Nanobody variants against the FAD assembly factor SdhE

The target is the FAD assembly factor SdhE from Pseudomonadota: MLAEVAKLRWRCRRGMRELDAILTNFLQTSYESLSVDDKVRFEALLELPDPELHAYLLGRYDATDANVEALLNRIRTEFHS

The starting nanobody and first template, numbered sequentially along its chain, is: EVQLVESGGGLVQPGGSLRLSCVGSGRTFDDALTGWYRQAPGQEPEFLARITSGGSTKYADSVKGRFTISRDLAKSTVYLQMDYLKPEDTAVYYCNAFPLPTLSLAWGQGTQVTVSS

All structures and binding effects described here are computed predictions, not measurements.

What R50A+S53R+L103Y is predicted to do to binding, relative to the template, is reduce it sharply. No reliable pose emerges. In the template, CDR2 residue Arg50 forms a salt bridge with target Glu43, neighbouring Ser53 hydrogen bonds to target Glu47, and Leu103 in CDR3 rests against target Tyr56 and Val68. Alanine cannot make that salt bridge, which may be part of the cost.

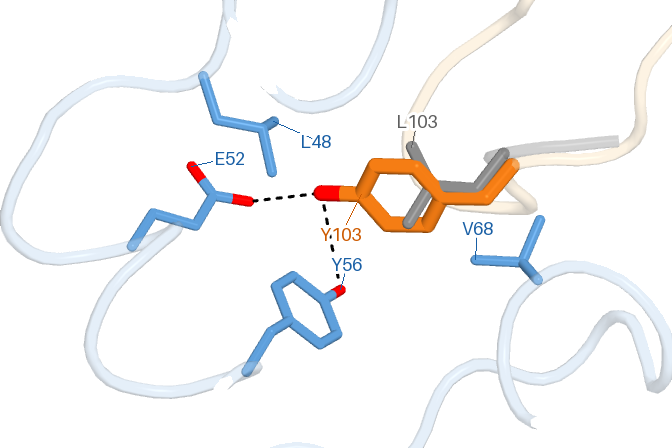
L103Y near target Leu48, Tyr56 and Val68, with the old side chain gray, the new one orange and target residues blue. Throughout, dashed lines are the polar contacts of just the one model drawn; some don't hold up in repeat predictions, and the text doesn't count them.

Relative to the template, R50H+S53D+L103I makes the predicted interaction weaker. The pose is again uncertain. Histidine is shorter than arginine and mostly uncharged, and Asp53 puts an acid where serine met target Glu47, so both plausibly suit this acidic patch poorly.

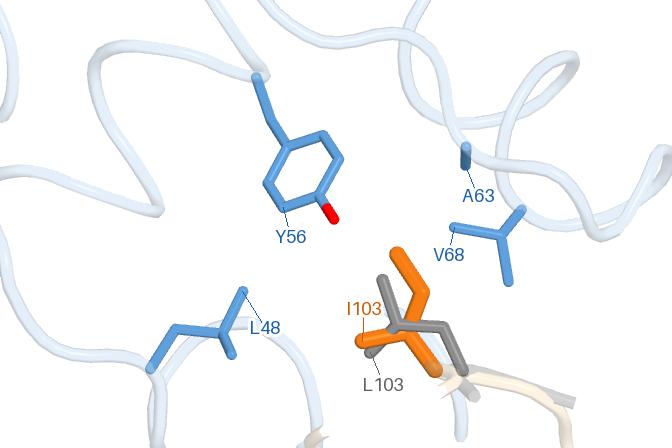
L103I near target Tyr56, Ala63 and Val68.

If L33F+K58R+S104T is tested, it is expected to come out far ahead of the template. In CDR1, Leu33 touches target Glu43 and Ala44, while the larger Phe33 also reaches Val40 and Glu47. Arg58 in CDR2 keeps lysine's salt bridges to target Glu4 and Glu43. Thr104 in CDR3 only grazes target Asp65, to which serine hydrogen bonds, and Ser53 loses its bonds to Glu47. The ring's broader coverage of the target helix is the likeliest gain, though it is not isolated. This variant becomes the template.

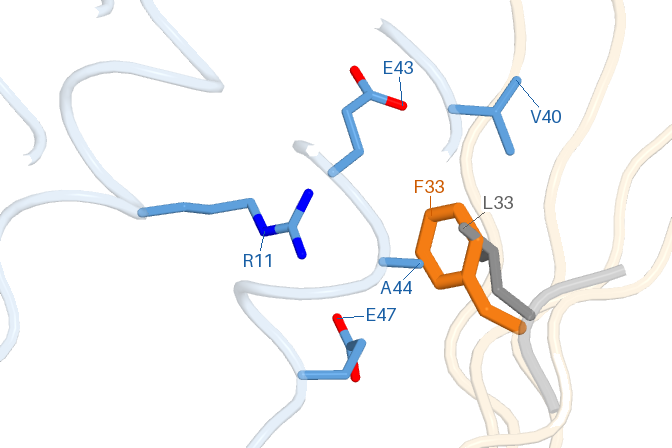
L33F with target Val40, Glu43, Ala44 and Glu47.

The predicted effect of F33Y+F98Y+T104D on binding is a large reduction. The model cannot place this variant with confidence. Hydroxyls are added to two packed rings, Phe33 and the CDR3 residue Phe98, which lies against target Arg41, Ala44 and Val68. Burying them may be costly, and Asp104 could be repelled by target Asp65.

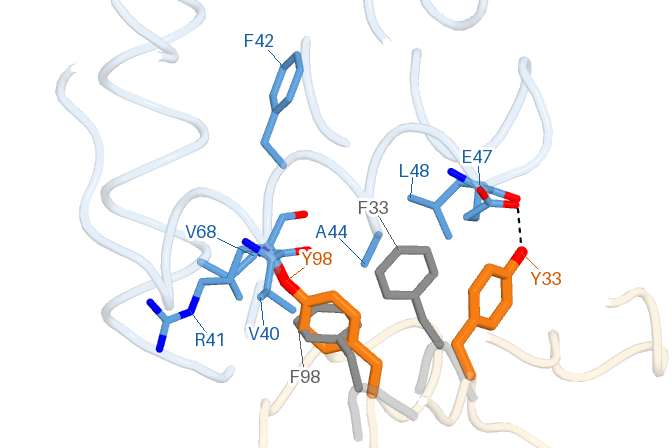
F33Y and F98Y near target Val40, Arg41, Ala44 and Val68.

Compared with the template, L100I+L105F is predicted to make the interaction much weaker. In CDR3, Ile100 adds target Ala44 to leucine's contact with Glu47, and Phe105 adds target Arg41 to leucine's contacts with Asp37 and Val40. However, the pose shifts, and framework residues Tyr37 and Pro45 leave target Val40 and Val36, respectively. The ring at 105 may fit only by displacing the binder.

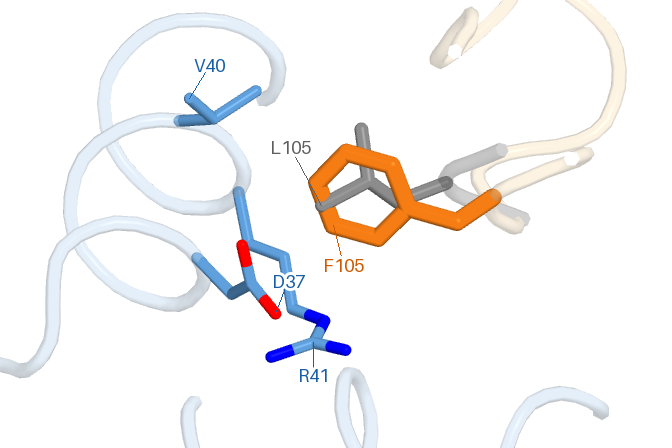
L105F with target Asp37, Val40 and Arg41.

F33I+R58S+T104S should come out behind the template in predicted binding. Ile33 keeps target Ala44 and Glu47 but no longer reaches Val40 or Glu43, and the short, neutral Ser58 gives up arginine's salt bridges. Ser104 regains the hydrogen bond to target Asp65, apparently too little to compensate.

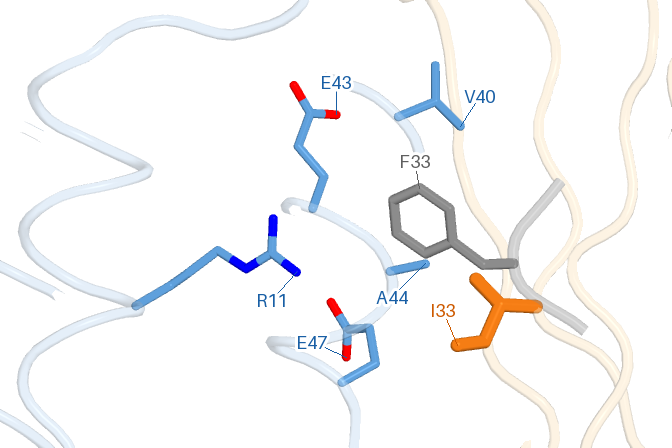
F33I with target Val40, Glu43, Ala44 and Glu47.

What F98D+L103W does to predicted binding is cut it severely. No dependable pose is found. Aspartate replaces a ring seated against target Ala44 and Val68 with a charge that is hard to bury, even with Arg41 nearby. Tryptophan may also be too bulky where Leu103 meets target Tyr56.

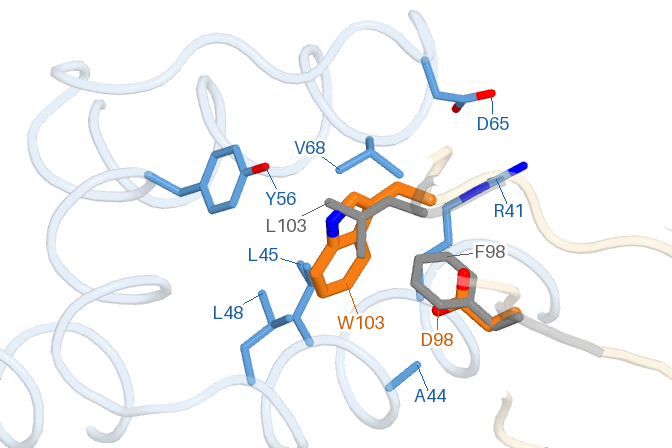
L103W and F98D, laid onto the template's pose, near target Arg41, Ala44, Tyr56 and Val68.

Relative to the template, S56T+L100Y makes the modelled interaction stronger. Leu100 touches only target Glu47, whereas Tyr100 lies against Ala44 and Leu48 and hydrogen bonds to the Ala44 backbone. The binder's Thr104 also gains a hydrogen bond to target Asp65. Position 56 in CDR2 has no lasting target contact with either side chain, so tyrosine is the more probable cause. Both mutations are carried forward.

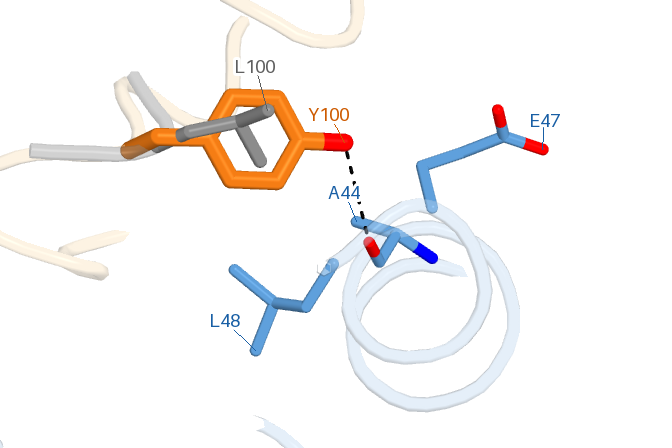
L100Y with target Ala44, Glu47 and Leu48.

If F33I+T104S+L105W is tested, it is predicted to fall far behind the template. Its pose is unresolved. Ile33 and Ser104 appeared together earlier in a variant that kept its pose, so suspicion falls on the large tryptophan, which may not fit where Leu105 meets target Asp37 and Val40.

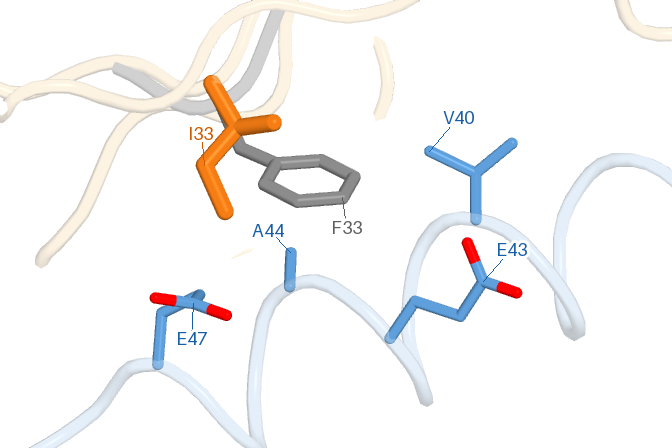
F33I, laid onto the template's pose, near target Val40, Glu43, Ala44 and Glu47.

What Y100F+T104S is predicted to do to binding is essentially nothing. Phe100 loses the hydrogen bond to the backbone of target Ala44 but still covers Ala44 and Leu48, and touches Glu47 too. Ser104 only brushes target Asp65. This suggests that the ring at 100 matters more than either hydrogen bond. The template keeps Tyr100 and Thr104.

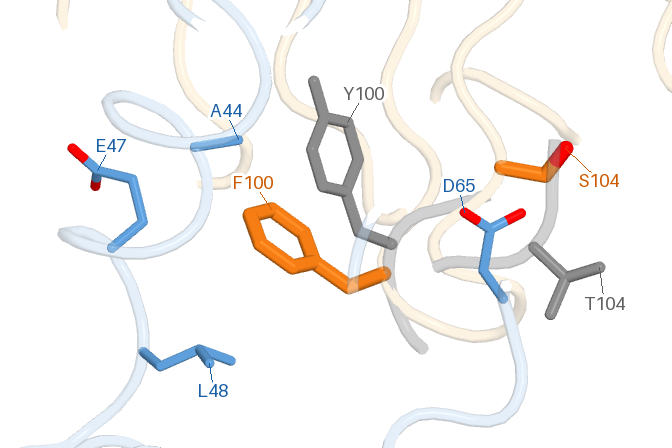
Y100F and T104S with target Ala44, Glu47, Leu48 and Asp65.

Against the template, F33L+F98Y+Y100P makes the predicted interaction far weaker. Leu33 loses target Val40, and Pro100 scarcely reaches target Leu48, giving up tyrosine's packing and hydrogen bond. Tyr98 adds contact with target Val40 and a hydrogen bond to Arg41, but framework Tyr37 and Trp107 both leave target Val36. Losing the rings at 33 and 100 probably outweighs anything Tyr98 offers.

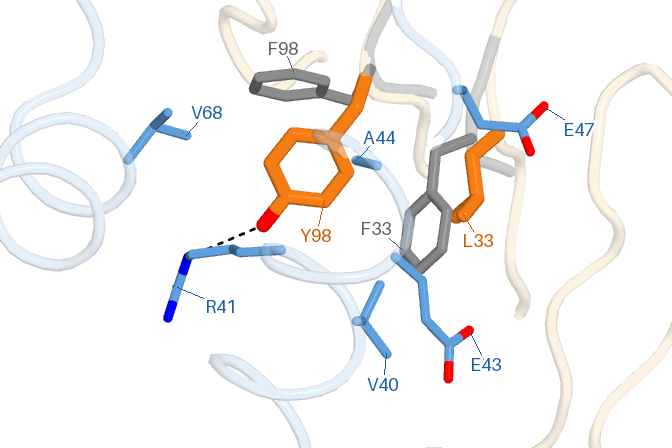
F98Y and F33L, with the old binder laid onto the new pose, near target Val40, Arg41, Glu43 and Ala44.

Y100T+L103F is expected to finish well behind the template. The small Thr100 makes no sustained contact where tyrosine covers target Ala44 and Leu48. Phe103 adds target Leu48 to leucine's contact with Val68, and binder Arg50 and Arg58 gain salt bridges to target Glu47, but Phe33 slips off Val40 and Glu43. The new contacts seem a poor substitute for the aromatic packing at 33 and 100.

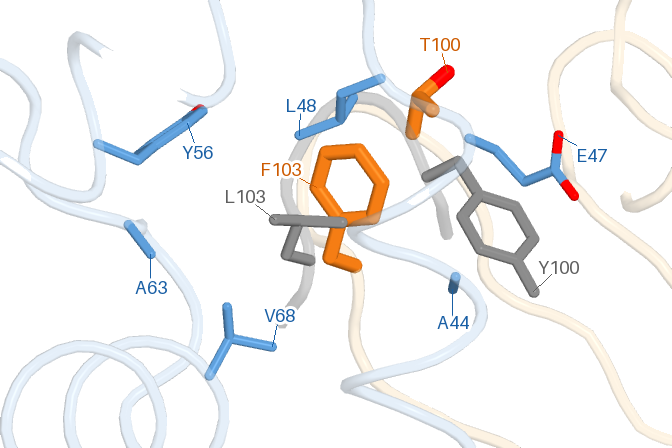
L103F and Y100T near target Ala44, Leu48 and Val68.

What T28V+P101R is predicted to do to binding is improve it. Neither position 28 in CDR1 nor 101 in CDR3 holds a steady target contact before or after, and the only addition is binder Leu103 against target Ala63. The contacts do not explain the gain, although replacing proline could let the loop settle differently. This variant becomes the template.

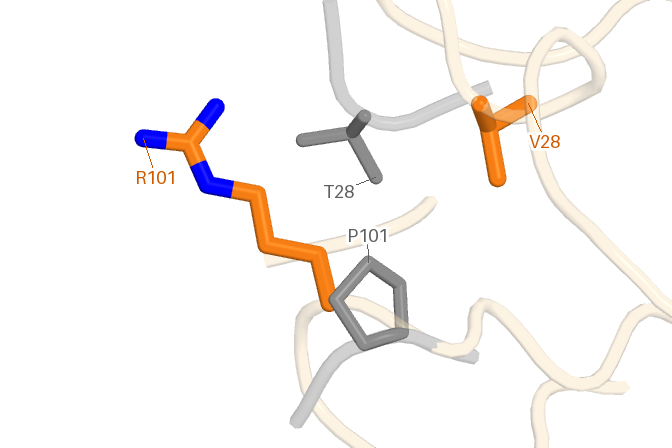
T28V and P101R, with no target residue close enough to be drawn.

Relative to the template, T52P+T104S+L105N leaves the computed interaction much weaker. Pro52 in CDR2 touches target Glu47 as threonine does, and Ser104 loses the hydrogen bond to target Asp65. Asn105 stays against target Val40 and trades leucine's packing on Asp37 for a hydrogen bond. Since Ser104 was tolerated alongside Phe100, the likelier costs are a polar group at 105 or proline straining CDR2.

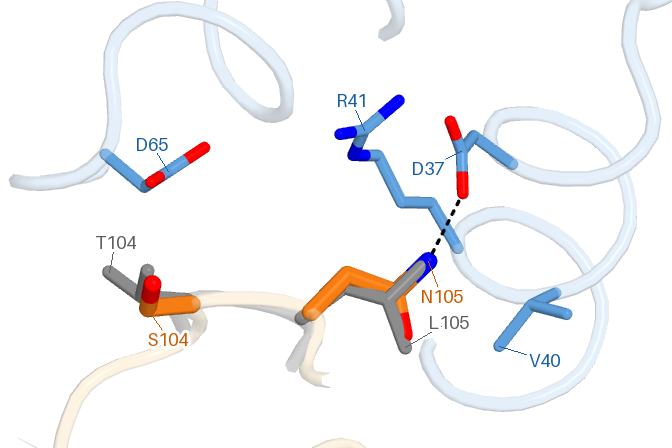
L105N and T104S with target Asp37, Val40 and Asp65.

If T102E+L105W is tested, it is predicted to trail the template by a wide margin. As in the other Trp105 variant, no convincing pose forms, consistent with crowding at target Asp37 and Val40. Thr102 in CDR3 lightly touches target Thr64 and Asp65, so glutamate there may add charge repulsion.

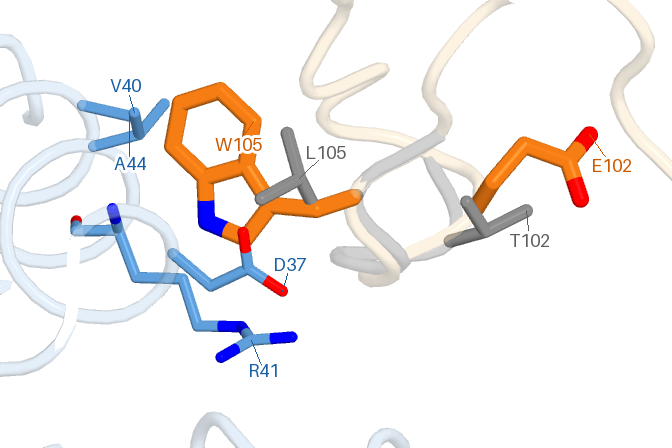
L105W and T102E, laid onto the template's pose, with target Asp37, Val40 and Arg41.

The expected effect of T52N+Y100L+L105K on binding is a steep drop. The pose cannot be trusted. Leu100 removes the ring from target Ala44 and Leu48, and Lys105 puts a charge beside the nonpolar target Val40, although Asp37 is close. The share of Asn52, replacing a threonine against target Glu47, is unknown.

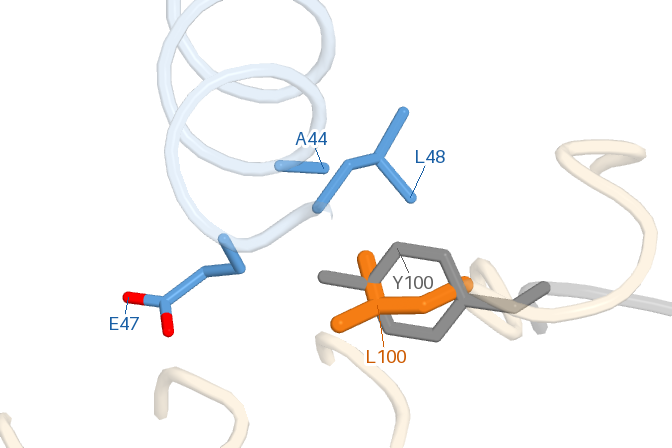
Y100L near target Ala44, Glu47 and Leu48.

The best design overall carries T28V+L33F+S56T+K58R+L100Y+P101R+S104T and is predicted to bind far better than the start, with a confidently modelled interface: EVQLVESGGGLVQPGGSLRLSCVGSGRVFDDAFTGWYRQAPGQEPEFLARITSGGTTRYADSVKGRFTISRDLAKSTVYLQMDYLKPEDTAVYYCNAFPYRTLTLAWGQGTQVTVSS

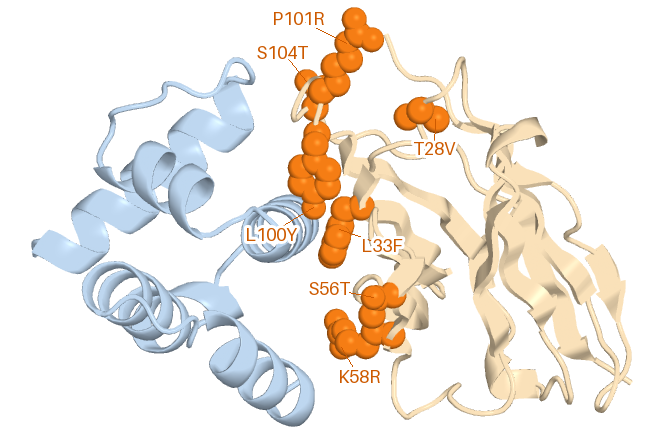
The final complex, with the target pale blue, the binder pale orange and side chains that differ from the start as orange spheres.

The predictions favor aromatic cover around target Ala44: phenylalanine at binder position 33 spanning Val40 to Glu47, Phe98 against Arg41 and Val68, and tyrosine or phenylalanine at 100 reaching Leu48. They favor leucine at 105 against target Asp37 and Val40, next to the framework contacts of Tyr37, Pro45 and Trp107 with target Val36. Positive side chains at 50 and 58 suit target Glu43 despite nearby Arg11, and binder Asp61 pairs with target Lys7. A small hydroxyl side chain at 104 suits target Asp65, and Leu103 is retained beside target Ala63.

The predictions disfavor nonaromatic replacements for the rings at 33, 98 and 100, bulky or polar residues at 105, large rings at 103, and acids facing target Glu47 or Asp65. Each of these was tried only alongside other mutations, so the individual preferences remain inferences.